Biochemist: The target is a phage head-tail joining protein from Lactobacillaceae.

Target sequence: MANDFEKLLQDFSKSLNKLVPNMEQKKKITQAGAKVLEENLRKNTPVSKLNHKKEKHLKEYVMSQDTNVDGQEDGSSTVGFGKKAYIARFLNDGTVKMPATHFVDNTVNESKTEVLLANKAEYDKIMRGGK

Starting antibody Fv: VH: EVQLQQSGPELVKPGASVKMSCKASGYNFEYKRMHWVKQKPGQGLEWIGYIIPKIDSTKYNEKFKGKATLTSDKSSSTAYMELSSLTSEDSAVYYCARGEVLDYWGQGTLVTVSA VL: DIVMTQSPATLSVTPGDRVSLSCRASQSISNYLHWYRQKSHESPRLLIKYASSLESGIPSRFSGSGSGSDFTLSINSVEPEDVGVYYCQNNYQTPLTFGSGTKLEIK

A model of the two together, with the target as the first chain:
């Protein structure tokens, strides 16, 4: 289904050429998609069967922020695992002792269309009066 | 708790049309693809097409163009499929299934075309 | 259209056996390969997505491997509830296509 995403991107790009959002509007637009990705990532995060019985599971650390990955306010939004990011990286990429799960990569791939549509819906709401 | 509830079985005559429904709950219906899949008795699975409800974008298997029409009603979170010019070859169970990866399936709608 | 070829057509096993089901695509589909099981009189159920990622709620005895055009579903200790037809599915491009299925049955 990778081919259909490019068509949706082209359609959204044409909309953006007509109206350019300011920084506050960009944050709201990207937040809409970030919430979708946050929810999907939380759902797809592996659950440990091991003995961290009183600690929160990795999926409970999924969060979003209104910045890029470096904390800069550039209108983007970032989804991640907060202080548990290293565990998520090991599970996604694998180690010499365990195979990669690719769960972050897979979630991004399966969420792309949904994220774009959420962003576009918020763009339309803010910039075009819900049309 | 994602659920896809499909309409009940249909007994129809050759040449008629039938329209079946797939009502979704437990997720944001508008943003996920809804697929339709055909399964003749004792046979495998055949993809018909999908709709993206938010934008009414459809994609069809060429084999089903002119046979199947996919629509949706965002206000009721319901996807529809209409099959036209029915023949005995259209007798099957029809499933709806959602997402980029068909992760949730309806229970199926049995269509029987009988003279 | 991408043709998905599954083998064997039928596999008869004893509970506890380790089994492997084969799926081959007529062209490379990267890891855009999903596995489903359909029990008698039920809807298909997603087991493995993206060739090797176990879907939530699926027992860990299921695993998937492969990339490109050759894929394998493995069950490391078959249980009686695993009876059904297993389908692989191309999700690389439309039309989405399914293999003809492998029927798993208990001797």
């Amino acid at each position: 289904m990778a081919n259909d995403f490019e068509k949706l991107l082209q359609d959204f790009s044409k909309s953006l050429n007509k109206l350019v959002p300011n920084m506050e509007q960009k944050k709201k637009i990207t937040q809409a998609g970030a919430k979708v990705l946050e929810e999907n990532l939380r759902k797809n995060t592996p659950v440990s069967k091991l003995n961290h019985k009183k600690e929160k599971h990795l999926k409970e650390y999924v969060m979003s922020q209104d910045t890029n990955v470096d904390g800069q306010e550039d209108g983007s939004s970032t989804v991640g695992f907060g202080k548990k990011a290293y565990i998520a990286r090991f599970l996604n990429d694998g180690t010499v002792k365990m195979p990669a799960t690719h769960f972050v990569d897979n979630t991004v791939n399966e969420s792309k269309t949904e994220v774009l549509l959420a962003n576009k819906a918020e763009y339309d709401k803010i910039m075009r009066g819900g049309k | 708790e994602v659920q896809l509830q499909q309409s009940g079985p249909e007994l129809v005559k050759p040449g008629a049309s039938v329209k079946m429904s797939c009502k979704a709950s437990g997720y944001n219906f508008e943003y996920k693809r809804m697929h339709w899949v055909k399964q003749k008795p004792g046979q495998g699975l055949e993809w018909i097409g999908y709709i993206i409800p938010k934008i009414d974008s459809t994609k069809y298997n060429e084999k089903f163009k002119g046979k199947a029409t996919l629509t949706s009603d965002k206000s009721s979170s319901t996807a529809y499929m209409e099959l036209s010019s029915l023949t005995s070859e259209d007798s099957a169970v029809y499933y709806c299934a959602r997402g980029e990866v068909l992760d949730y399936w309806g229970q199926g709608t049995l269509v029987t075309v009988s003279a | 259209d991408i043709v998905m070829t599954q083998s064997p057509a039928t596999l008869s096993v004893t509970p506890g056996d380790r089994v492997s089901l084969s799926c081959r695509a007529s062209q490379s589909i990267s890891n855009y390969l999903h596995w489903y099981r359909q029990k008698s009189h039920e809807s298909p159920r997603l087991l493995i997505k993206y060739a090797s990622s176990l879907e939530s709620g699926i027992p860990s005895r299921f695993s998937g491997s492969g990339s490109g055009s050759d894929f394998t579903l493995s069950i490391n200790s078959v249980e009686p509830e695993d009876v059904g037809v297993y389908y692989c599915q191309n999700n690389y491009q439309t039309p989405l296509t399914f293999g003809s299925g492998t029927k798993l049955e208990i001797k």

Every structure and effect discussed here is predicted, and none is measured.

With each chain numbered sequentially, what does the first trial, VL Y32V, do?

Structural biologist: It ranks worse, so the starting design remains the incumbent. This CDR-L1 tyrosine only grazes target N109, and the valine variant cannot be placed reliably, so the contacts leave the loss unexplained.

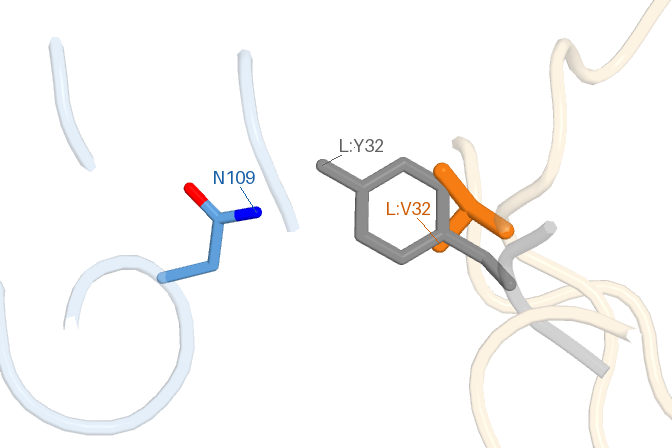
VL Y32V near target N109, with the old side chain gray, the new one orange and the target blue. In every panel, a dashed line is a polar contact in that particular model; the text follows the consensus of the predictions, so the two can differ.

Biochemist: What about VH Y31P with VL Y50L?

Structural biologist: Predicted affinity falls sharply. VH Y31 lies against target L117 and A118, and VL Y50 against target N106 and E110. The variant has no dependable pose. Losing either ring could matter, and proline may also distort CDR-H1.

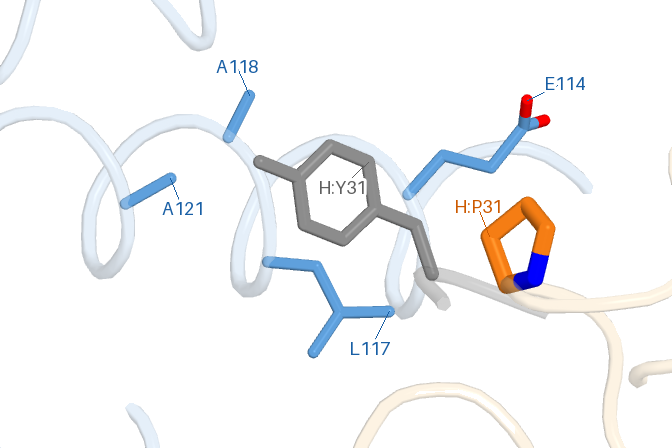
VH Y31P with target E114, L117, A118 and A121.

Biochemist: And VH I55S with VL K49R?

Structural biologist: That pair ranks far worse. VH I55 offers a nonpolar surface to target L117, while framework residue VL K49 forms a salt bridge with target E110. Serine shrinks that surface and arginine reshapes the charged group, but no trustworthy pose emerges, and neither can be singled out.

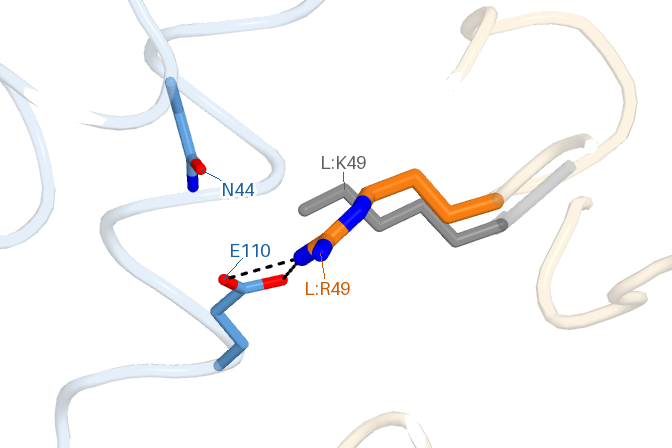
VL K49R with target N44 and E110.

Biochemist: How do VH Y31R and VH K54Y fare together?

Structural biologist: They are predicted to boost binding, and both enter the incumbent. VH R31 keeps the contacts with target L117 and A118. In CDR-H2, the lysine only brushes target A121, whereas tyrosine rests against target L117, K120 and A121 and hydrogen-bonds to D124. A ring with a polar tip plausibly suits this helical surface, though this trial alone cannot assign credit.

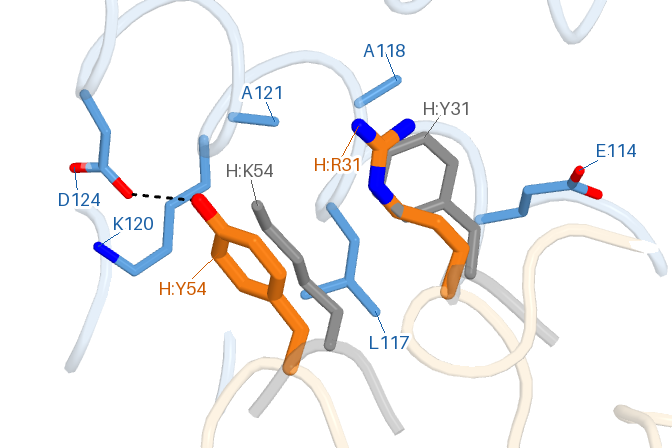
VH Y31R and VH K54Y with target L117, A118, K120, A121 and D124.

Biochemist: What happens with VH E100I, in CDR-H3?

Structural biologist: The design is much less likely to bind, by the model. The incumbent's glutamate touches target M1 and E110 and hydrogen-bonds to T113. Isoleucine's side chain cannot make that bond, which may be why the variant finds no convincing placement.

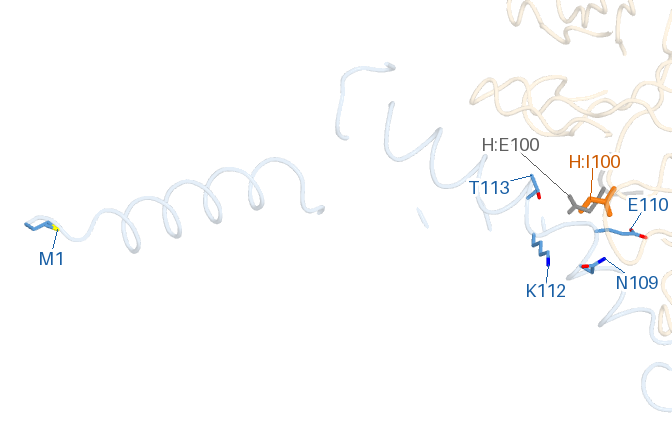
VH E100I with target M1, E110 and T113.

Biochemist: And VL L96V?

Structural biologist: Predicted affinity hardly moves, so leucine stays. It sits against target M1 from CDR-L3, while the shorter valine scarcely reaches it. VL Y32 also loses its packing against target N109, and both losses seem tolerable.

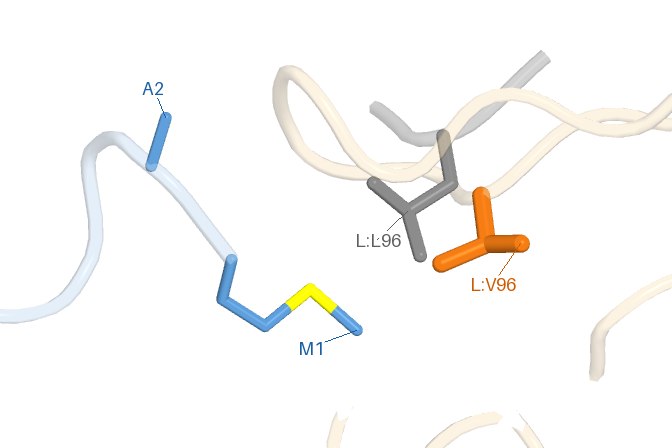
VL L96V with target M1 and A2.

Biochemist: What comes of VL Y50F plus VL N91S?

Structural biologist: They rank about level with the incumbent, which stands. Phenylalanine still covers target N106 and E110 but lacks the tyrosine's hydrogen bonds to target N109 and the E110 backbone. Serine gives up packing against target M1 while still bonding to its backbone. At VL 50, the ring appears to matter more than the hydroxyl.

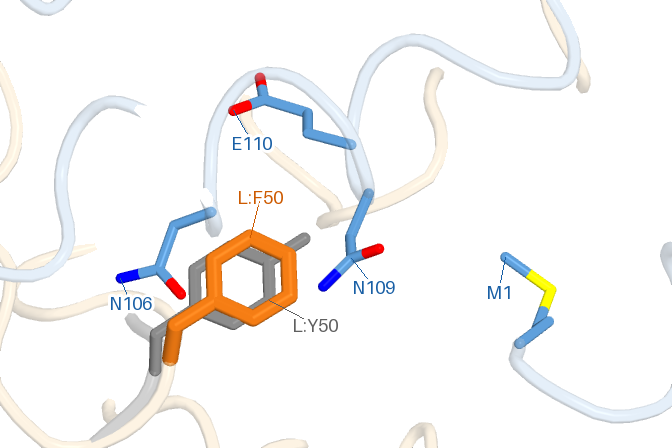
VL Y50F with target N106, N109 and E110.

Biochemist: How about VH E100D with VL S53G?

Structural biologist: Predicted affinity rises, and both mutations carry forward. Aspartate leaves target M1, stays against E110, and hydrogen-bonds to T113's backbone as well as its side chain. Glycine gives up the serine's bond to target N106, while VL K49 gains packing against target E110. The shorter acid may fit better, although glycine could also help by letting CDR-L2 adjust.

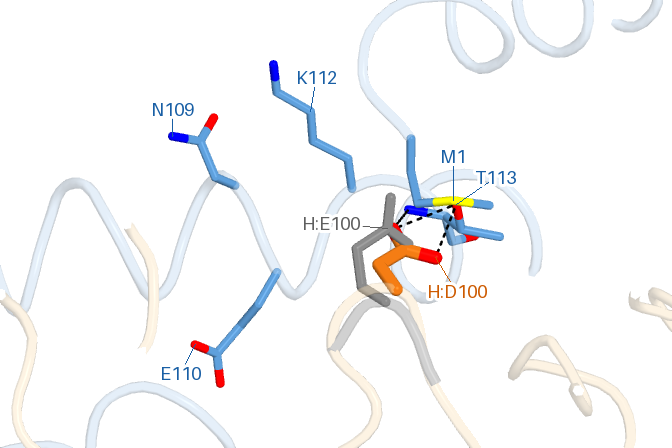
VH E100D with target M1, E110 and T113.

Biochemist: What do VH H35R and VH Y104D do?

Structural biologist: Their predicted effect is negative. Arginine trades the histidine's contact with target M1 for a salt bridge to target D4, and aspartate drops the tyrosine's faint touch on target K43. VH R33 and VH Y50 also lose target M1, and the latter its bond to target D4. The new bridge may not repay that disruption.

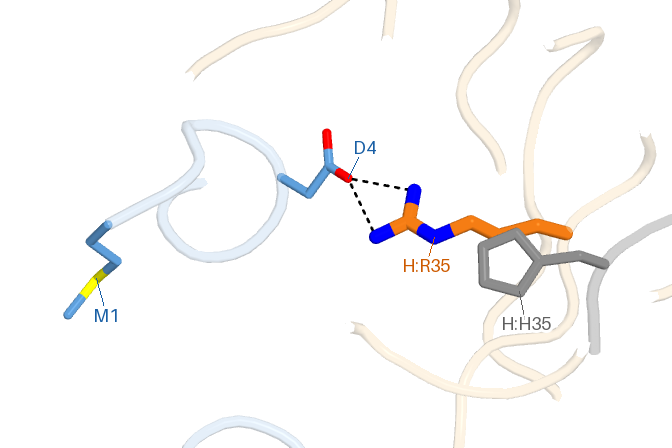
VH H35R with target M1 and D4.

Biochemist: And VH Y54R together with VL Y50G?

Structural biologist: They are predicted to diminish binding greatly, and no reliable complex results. VH 54 loses the tyrosine spanning target L117 to D124, and VL 50 loses the one covering target N106, N109 and E110. Either loss could be responsible.

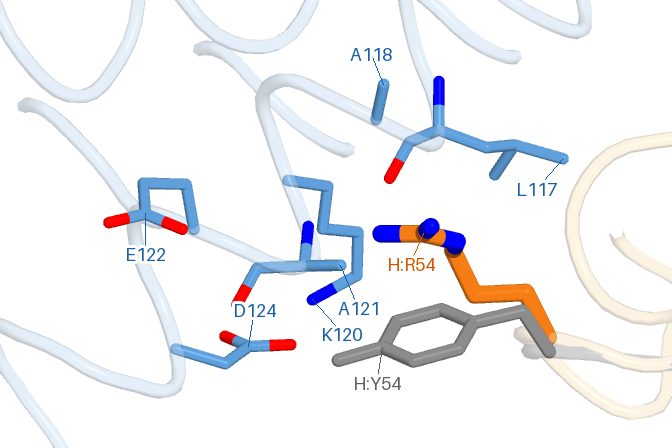
VH Y54R, laid onto the earlier design's pose, with target L117, K120, A121 and D124.

Biochemist: Where does VH I55A with VL T94N land?

Structural biologist: The predicted effect is neutral, so neither is kept. Alanine loses the isoleucine's contact with target K120, while asparagine hydrogen-bonds to target D4 where threonine has no stable partner. The changes may cancel, or both may be minor.

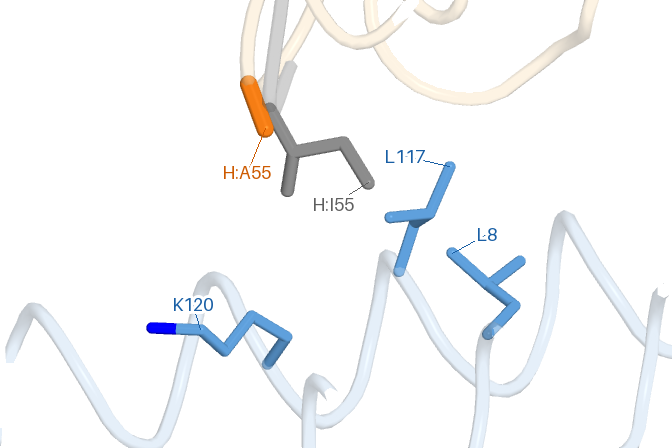
VH I55A with target L8, L117 and K120.

Biochemist: What about VH D100N and VH Y104F?

Structural biologist: Predicted affinity falls. Asparagine bonds to the backbone of target E110 in place of the aspartate's bonds to target T113, and phenylalanine loses only a glancing contact with target K43. Alongside the isoleucine result, this suggests that VH 100 prefers an acid, though the second mutation may contribute.

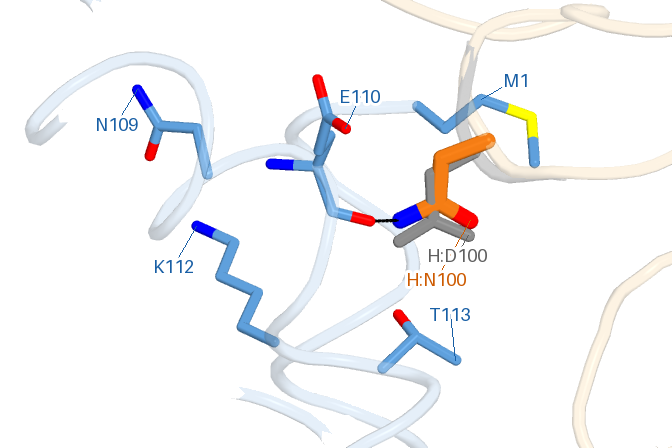
VH D100N with target M1, E110 and T113.

Biochemist: How does VL Y92K do?

Structural biologist: It is about as likely to bind, by the model, and tyrosine stays. Either residue merely skims target M1, A2 and N3, so this CDR-L3 side chain seems to matter little.

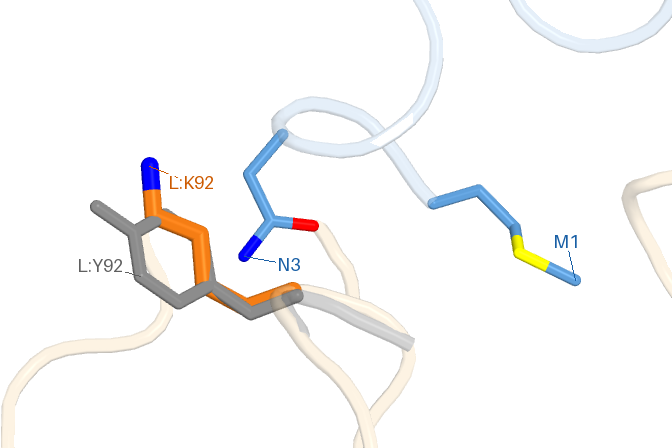
VL Y92K with target M1 and N3.

Biochemist: And VH R33Y, in CDR-H1?

Structural biologist: It ranks better and becomes the incumbent. Arginine touches target M1, forms a salt bridge with D4 and hydrogen-bonds to T113. Tyrosine instead nestles against target M1 and T113, while VH K59 takes over the bridge and VL Y32 engages target N109. The gain may come from fitting a ring here while target D4 still has a positive partner.

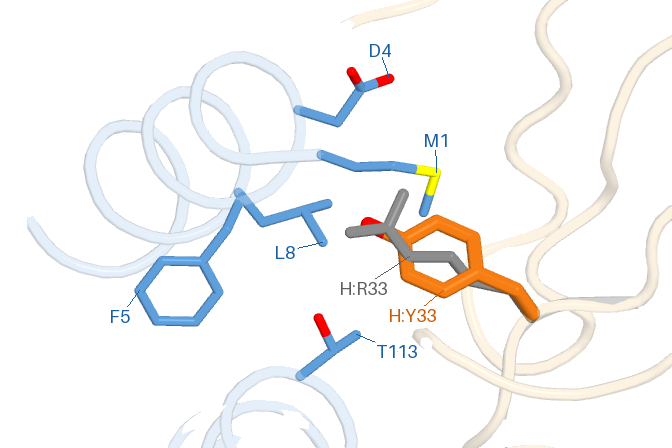
VH R33Y with target M1, D4 and T113.

Biochemist: What is the effect of VH Y54K?

Structural biologist: The predicted effect is strongly negative. The restored lysine only just reaches target A121, losing the tyrosine's packing against target K120 and its bond to D124. VH R31 also loses target L117 and A118. This single mutation supports tyrosine as a source of the earlier paired gain.

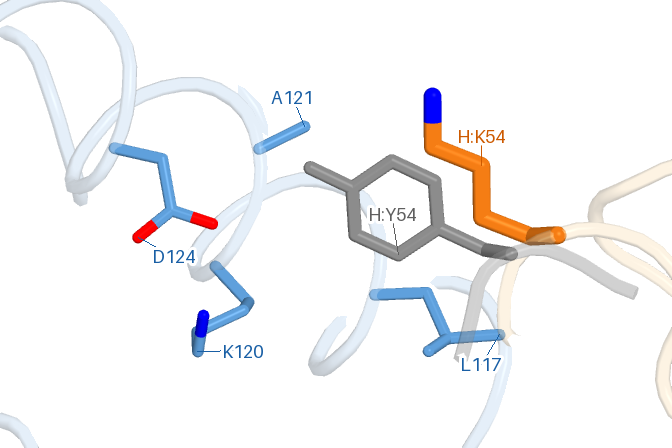
VH Y54K with target L117, K120, A121 and D124.

Biochemist: And VH I52L?

Structural biologist: Its rank is essentially unchanged, so isoleucine stays. Both residues meet target L8 from CDR-H2, and leucine also reaches target T113 and L117, while VL Y32 loses its bond to target N109. The wider contact brings no evident benefit.

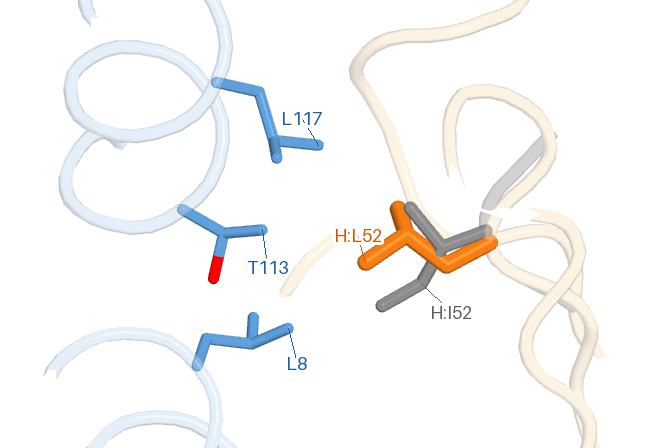
VH I52L with target L8, T113 and L117.

Biochemist: Which design is best overall?

Structural biologist: The one carrying VH Y31R, R33Y, K54Y and E100D with VL S53G. It ranks far better than the start, and its interface is predicted with moderate confidence.

Final sequence: VH: EVQLQQSGPELVKPGASVKMSCKASGYNFERKYMHWVKQKPGQGLEWIGYIIPYIDSTKYNEKFKGKATLTSDKSSSTAYMELSSLTSEDSAVYYCARGDVLDYWGQGTLVTVSA VL: DIVMTQSPATLSVTPGDRVSLSCRASQSISNYLHWYRQKSHESPRLLIKYASGLESGIPSRFSGSGSGSDFTLSINSVEPEDVGVYYCQNNYQTPLTFGSGTKLEIK

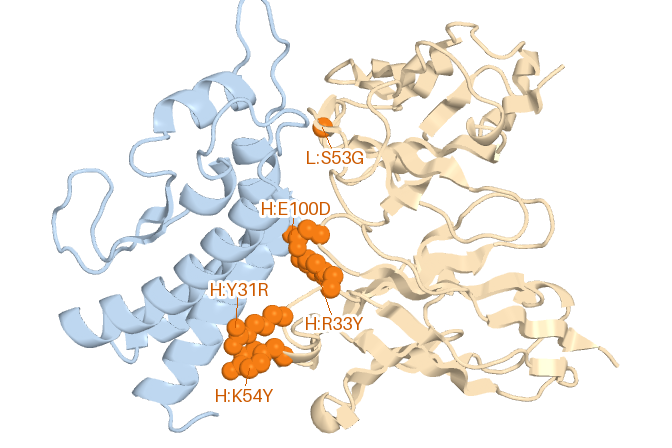
The whole final complex, with the target pale blue, the binder pale orange and side chains that differ from the start as orange spheres.

Biochemist: So what does this target want from a binder?

Structural biologist: The predictions most clearly favor tyrosine at VH 54, against target K120 and A121 and bonded to D124, and at VH 33, against target M1 and T113. They also favor an acid at VH 100 that bonds to target T113, probably aspartate. Paired mutations suggest an aromatic ring at VL 50, over target N106 and E110.

Around these, the best design forms salt bridges from VH K32, VH K59 and VL K49 to target E114, D4 and E110, respectively, and surrounds target M1 with VH H35, VH Y50 and VL L96.

The predictions argue against lysine at VH 54, isoleucine at VH 100 and valine at VL 32. With less certainty, because the mutations come in pairs, they also discourage proline at VH 31, arginine at VH 35 or VH 54, asparagine at VH 100, and removing the ring at VL 50.